The target is an IrrE N-terminal-like domain-containing protein.

Target sequence: MDLDKIAELFGVRVAETKDLHPDHHGMYIHHRRLILLRAGLDGWNYRSIFAHELAHAFYRDEVHGDTRAEKRANQWAAQLLISKDEYRAAELLHGPHPGAIAHELGVTPDVVKTWCDIFMRATIR

Starting minibinder sequence: MTKFEEHVVTLRAPLGAHLRFKGRPDPTDEQVAKILNVLKAMGKVNPDTGIVTQPPEELVEALDNQ

The two are predicted to dock like this:
């Protein structure tokens, strides 16, 4: 998965900054076509946050803090970053432990939990 | 690889993530190419920039009928 090529396709620029609000690791500014990422993110935080902000670019989200848009962004990022085959292989190796699976797949535990929630809904309902 | 072909490859995963959220199968390269061609015809993709985001839902639904 080449997130930089996806950003280029979406017509968005990516910049790193130290000046984000402490509660935010990333931000998407639609009128500037700009993704901001906190400087110094580790690799799996970087991938997970970048994919999340790419979701806002894909959906052309303009209102920060919209709970529905944030949930949609989390779901889209999880589906982008984790394939069904990758998840099943990691779960077979480590058991159903989000932290161990996240480490194996190079994403955050929250991304794994989001992916699992989508999968459970698809198979149960 | 042509620029169009690069866009097909690059858009497949983002579009797939959108479709999976809706419970749909991943798109084929042919389906992605059809979407890109329609977006170009509608003037929503500048041939020189290649900017592509979420397609109209009517276009996505039309793929199921083709």
């Amino acid at each position: 998965m080449d997130l930089d090529k996806i950003a280029e396709l979406f017509g968005v620029r990516v910049a790193e900054t130290k000046d984000l609000h402490p509660d935010h690791h990333g931000m998407y500014i639609h009128h500037r076509r700009l993704i901001l990422l906190r400087a110094g993110l580790d690799g799996w935080n970087y991938r997970s946050i970048f994919a999340h902000e790419l979701a806002h670019a894909f959906y052309r989200d303009e209102v920060h803090g919209d709970t529905r848009a944030e949930k949609r962004a989390n779901q889209w990022a999880a589906q982008l970053l984790i394939s069904k085959d990758e998840y099943r292989a990691a779960e077979l190796l480590h058991g159903p432990h989000p932290g161990a699976i996240a480490h194996e797949l190079g994403v955050t535990p929250d991304v794994v939990k989001t992916w699992c929630d989508i999968f459970m809904r698809a198979t149960i309902r | 690889m042509t620029k169009f072909e690069e866009h097909v490859v690059t858009l497949r995963a983002p579009l797939g993530a959108h479709l999976r959220f809706k419970g749909r199968p991943d798109p084929t390269d042919e389906q992605v190419a059809k979407i890109l061609n329609v977006l170009k015809a509608m003037g929503k993709v500048n041939p020189d920039t290649g900017i592509v985001t979420q397609p109209p839902e009517e276009l996505v639904e039309a793929l199921d009928n083709q």

All structures and changes in binding described here are computed predictions, not laboratory measurements.

The first candidate carries R20Y in binder helix 1, where R20 lies against target Q79 and hydrogen-bonds to its backbone. Predicted affinity is far lower than for the starting design, which remains the parent. The variant cannot be placed reliably on the target, possibly because tyrosine lacks the flexible reach that brings arginine to that backbone.

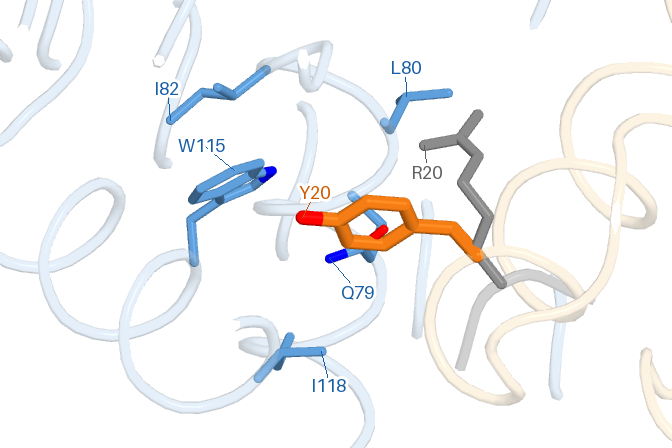
R20Y laid onto the parent's pose near target Q79 and L80, with the old side chain gray, the new one orange and target residues blue. These views use one predicted model apiece and draw its polar contacts as dashes; the description keeps to bonds found in a majority of the models.

The next candidate combines R12K and F21I in helix 1. Binder R12 has no persistent target contact, while F21 rests against target Q75. The pair is predicted to destabilize the complex severely and is dropped. No dependable binding mode emerges, and this comparison cannot separate the two changes.

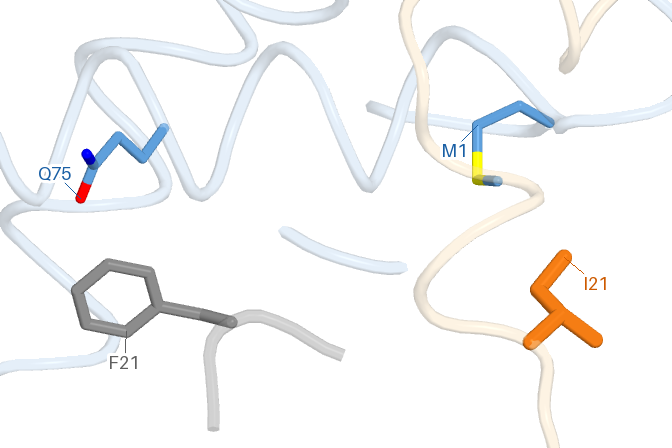
F21I overlaid on the parent's pose, with target M1 and Q75.

R12K alone keeps the positive charge at a binder position with no steady partner on the target. This candidate is a far poorer predicted binder, and its placement is uncertain. R12K is thus enough to account for the preceding loss, although the contacts do not explain why.

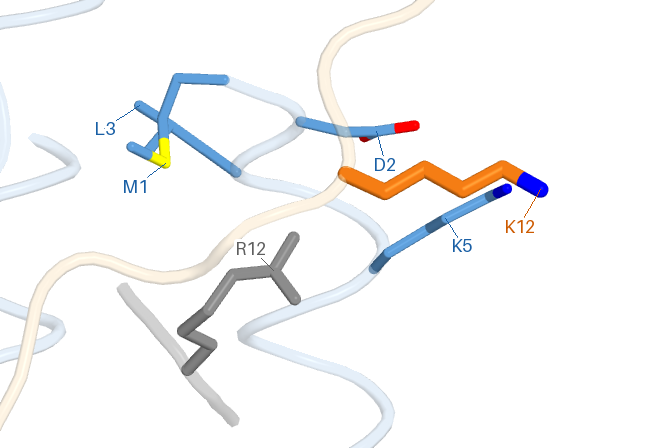
R12K overlaid on the parent's pose, with target M1, D2, L3 and K5.

K3V replaces a lysine early in helix 1 that only grazes target E8. Predicted affinity is much lower, and no well-defined complex is obtained. Loss of a longer-range attraction to the glutamate may contribute.

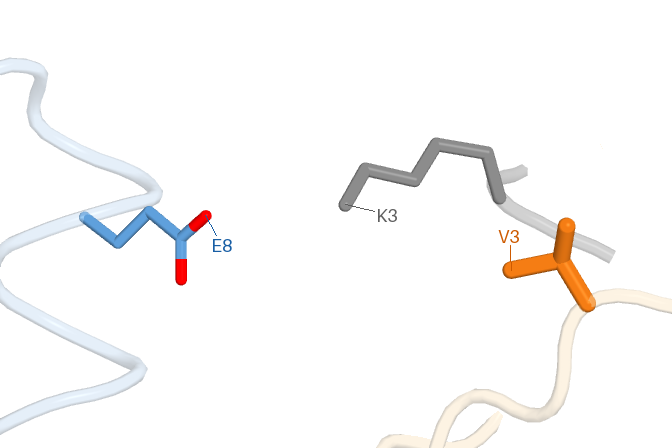
K3V superimposed on the parent's pose beside target E8.

R20K and T53I together alter the arginine that binds target Q79 and a loop threonine that touches target F10 and F58 and hydrogen-bonds to R60. The combination is predicted to destabilize the complex greatly, so the parent stays. With the variant's position unresolved, a loss of hydrogen bonding at either site is plausible but unconfirmed.

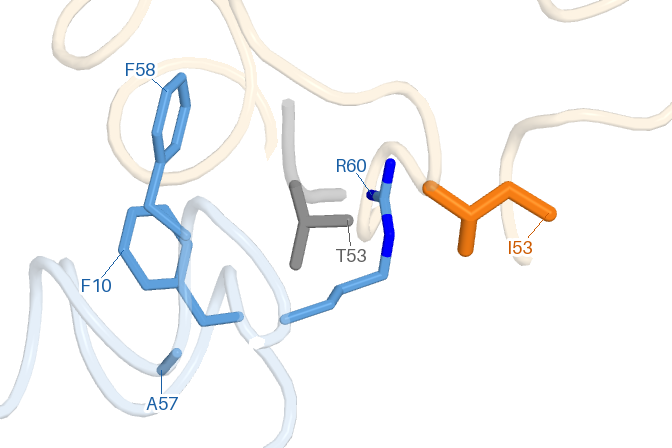
T53I laid onto the parent's pose among target F10, F58 and R60.

M42R puts a charged side chain in binder helix 2, where methionine has no steady target contact. Predicted affinity is far higher, and this candidate becomes the parent. R42 has no steady contact either, but binder P55 now meets target R60, and P56 lies against target F58 and Y59. Binder H18 and T53 leave F58, and the T53 side chain gives up its hydrogen bond to R60. The benefit appears indirect, perhaps through repositioning of the binder loop and helix 3.

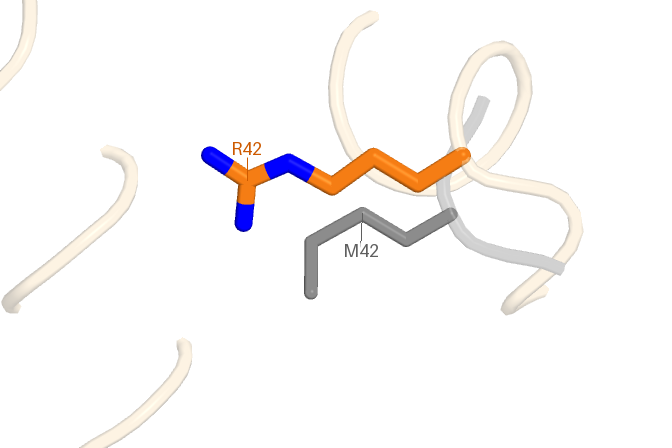
M42R, with no target residue near enough to be drawn.

On this parent, P14L is paired with I51R. Binder P14 sits in helix 1 among target I6, F10, F58 and W76, with its backbone hydrogen-bonded to W76, and loop residue I51 touches target G11. The candidate is a much poorer predicted binder and is set aside. L14 loses I6, whereas R51 still reaches G11. Leucine may fit the hydrophobic pocket less well than compact proline, but the new charge could also be responsible.

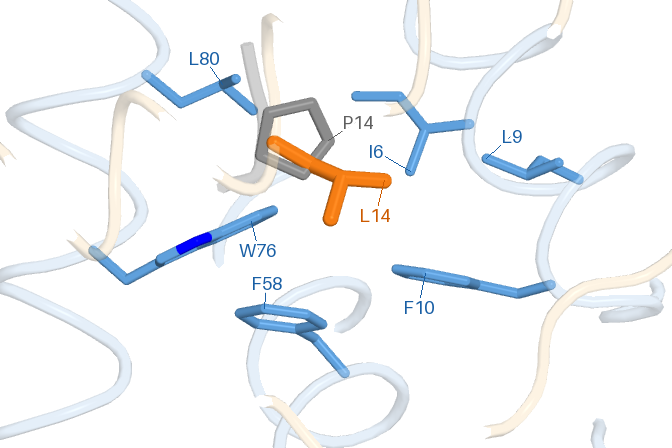
P14L surrounded by target I6, F10, F58 and W76.

F21I is next made alone, replacing the ring that contacts target Q75. Predicted affinity is essentially unchanged, and the parent is retained. Binder I21 touches target Q75 and W76, and H18 regains target F58. An aromatic ring therefore seems unnecessary at position 21 in this background.

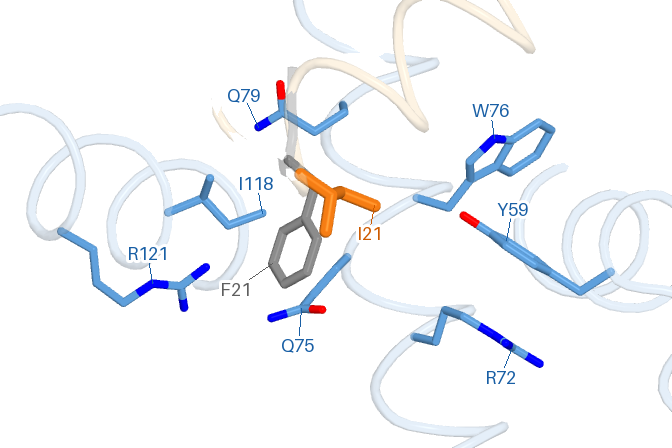
F21I beside target Q75, W76 and Q79.

Another candidate joins P14A, at the pocket proline, with T53V, at a loop residue whose backbone hydrogen-bonds to target R60. The changes are predicted to destabilize the complex and are not kept. A14 retains target F10 and the backbone bond to W76 but loses its other pocket contacts. V53 lies against target L9 and F10, while binder V52 loses its backbone pairing with L9. Binder K3 gains a salt bridge to target E8, though binder E6 brings a like charge close to it. A less filled pocket or a displaced loop could each explain the decline.

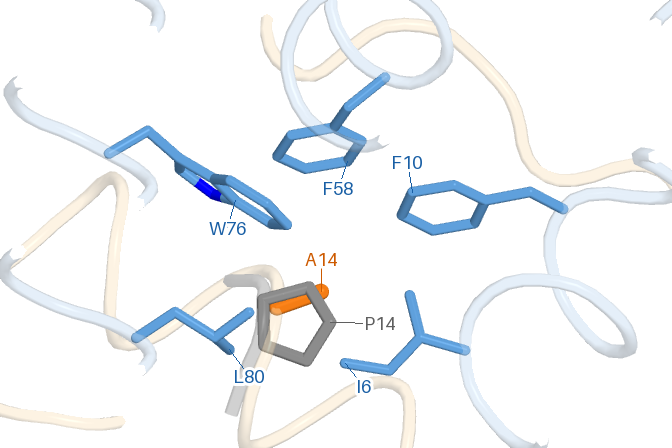
P14A among target I6, F10, F58 and W76.

H18V removes a helix 1 histidine that both rests on and hydrogen-bonds to target Y59. Predicted affinity falls far below the parent's, and no reliable arrangement of the two chains is found. Valine is short, cannot form that hydrogen bond and is less suited to helices, all of which may matter.

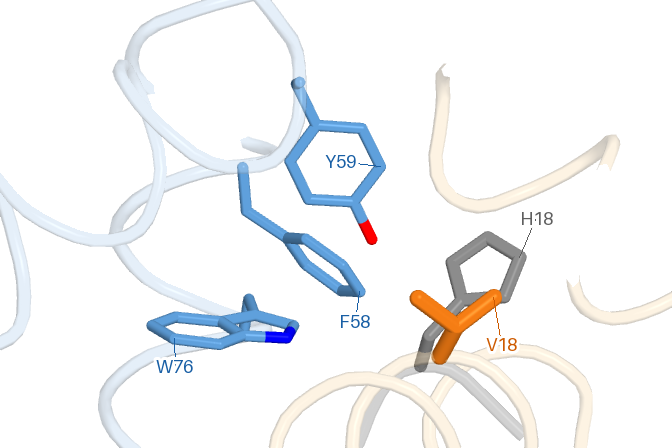
H18V superimposed on the parent's pose, with target F58, Y59 and W76.

F21I returns alongside Q54A. In the parent, F21 contacts target Q75, and loop residue Q54 only brushes target F58. The pair is predicted to stabilize the complex, and both changes join M42R in the new parent. I21 again reaches target Q75 and W76, while A54 has only marginal contact with target R60. Binder L11 and V52 gain target F10, H18 regains F58, and P55 leaves R60. Since F21I alone is neutral, Q54A appears to supply the gain, at least alongside I21, perhaps by letting the loop settle nearer F10.

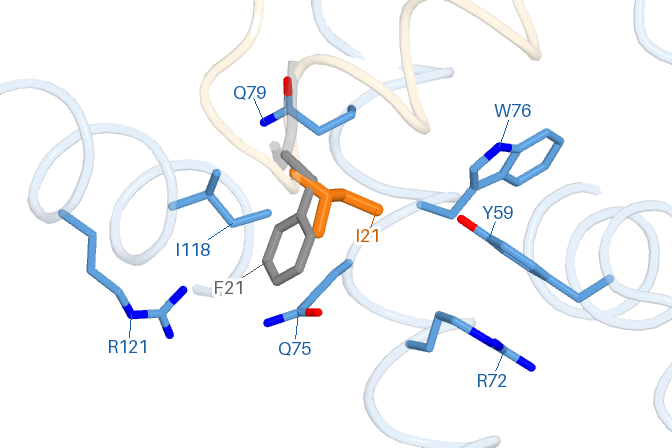
F21I in the candidate that also carries Q54A, near target Q75, W76 and Q79.

I21T places a smaller, polar side chain where isoleucine touches target Q75 and W76. The candidate is a comparable predicted binder, and the parent keeps I21. T21 holds both contacts and adds target Q79, while binder H7 and L11 lose target L9 and F10, respectively. This partly polar site seems to accept several uncharged side chains.

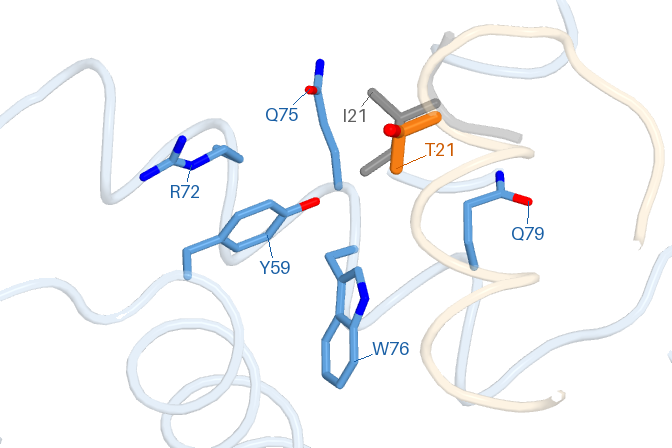
I21T next to target Q75, W76 and Q79.

P14F substitutes an aromatic residue for the proline enclosed by target I6, F10, F58 and W76. The change is predicted to destabilize the complex strongly. F14 keeps the same partners, but binder L11 loses target L9, and binder E6 meets target K5. The larger ring may shift helix 1 out of its favored position.

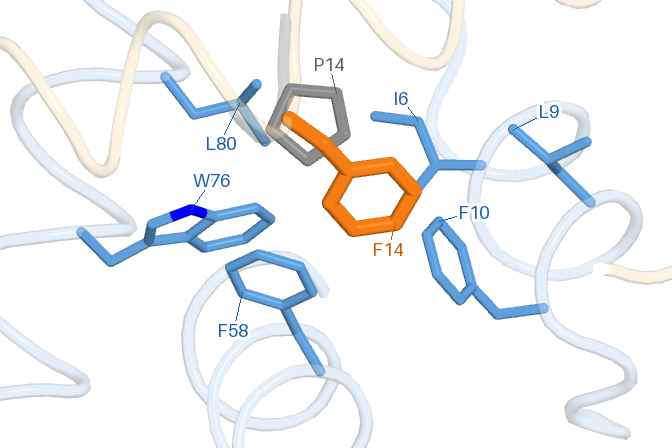
P14F amid target I6, L9, F10, F58 and W76.

A54K lengthens the loop residue that just skims target R60. Predicted affinity is lower, so alanine stays. K54 makes similarly faint contact, binder P55 returns to R60, and binder L11 loses target F10. Repulsion from R60 is possible, but alanine is also favored over neutral glutamine, which points to size or loop conformation.

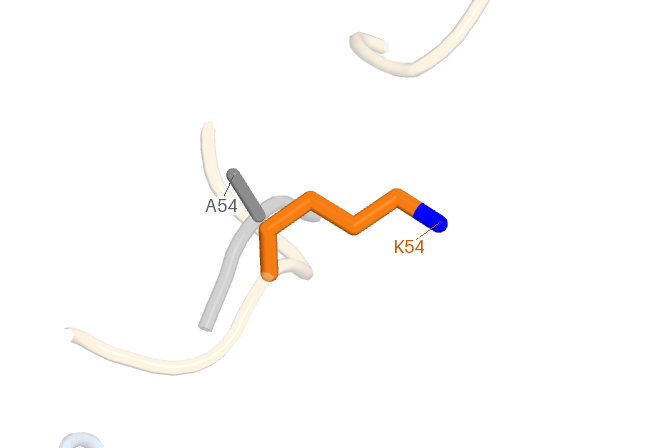
A54K, with no target residue within drawing range.

H7F and A54E change a helix 1 histidine lying against target L9 and the same loop alanine near target R60. The result is a far poorer predicted binder than the parent. F7 still touches L9, and E54 forms no salt bridge with R60. Binder L11 again loses target F10, consistent with a cost for long side chains at position 54, although the share due to H7F is unknown.

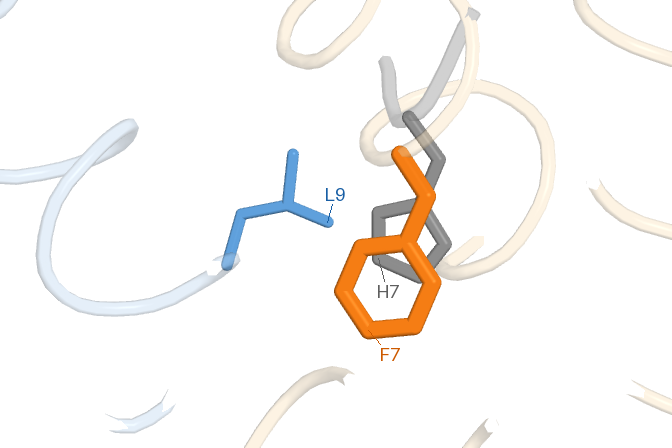
H7F beside target L9.

H18M is combined with I21K. Binder H18 contacts target F58 and Y59 and hydrogen-bonds to the latter, while I21 touches target Q75 and W76. Predicted affinity is much lower, and neither change is kept. M18 preserves the contacts with both rings but not the hydrogen bond. K21 leaves W76 and gains a backbone hydrogen bond with target Q79, while binder R20 loses its bond to the Q79 side chain and binder L59 leaves F58. Loss of the Y59 bond would also fit the H18V result, but the lysine may contribute.

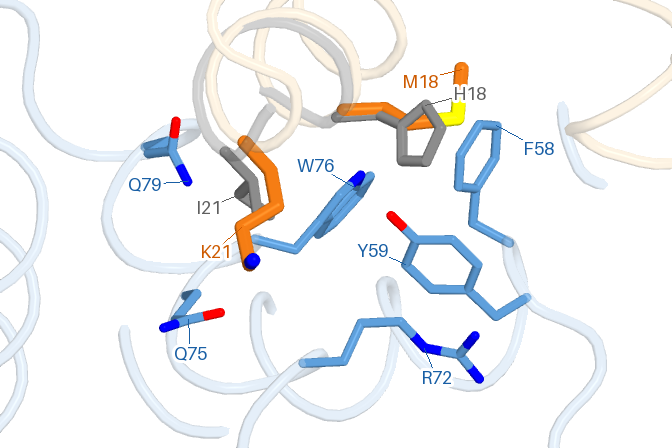
H18M and I21K with target F58, Y59, Q75, W76 and Q79.

The best design in the series carries F21I, M42R and Q54A. It is a far better predicted binder than the starting design, and its interface is modelled with confidence.

Final sequence: MTKFEEHVVTLRAPLGAHLRIKGRPDPTDEQVAKILNVLKARGKVNPDTGIVTAPPEELVEALDNQ

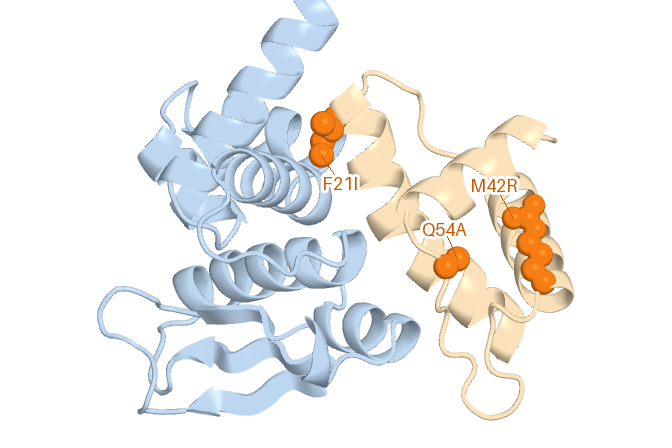
The whole final complex, with the target pale blue, the binder pale orange and the side chains changed by F21I, M42R and Q54A as orange spheres.

For this target, the predictions favor a helix laid across a largely hydrophobic surface, with binder H7, T10 and L11 against target L9, a compact P14 among target I6, F10, F58 and W76, and A17 against target W76, Q79 and L80. They also favor hydrogen-bonding side chains at the edge of this surface, namely H18 for target Y59 and R20 for target Q79. Binder V52 and T53 attach the loop through backbone bonds to target L9 and R60, while binder P56 and L59 cover target F58.

Binder position 21 tolerates phenylalanine, isoleucine or threonine. Alanine is preferred at 54 and arginine at 42, and K3 and R12 are worth keeping, although these residues have little or no direct target contact. The predictions argue against a bulky ring at 14, valine at 18, tyrosine at 20 and long side chains at 54. The other replacements at 14, 18 and 20 also fare poorly, but that evidence comes only from paired changes.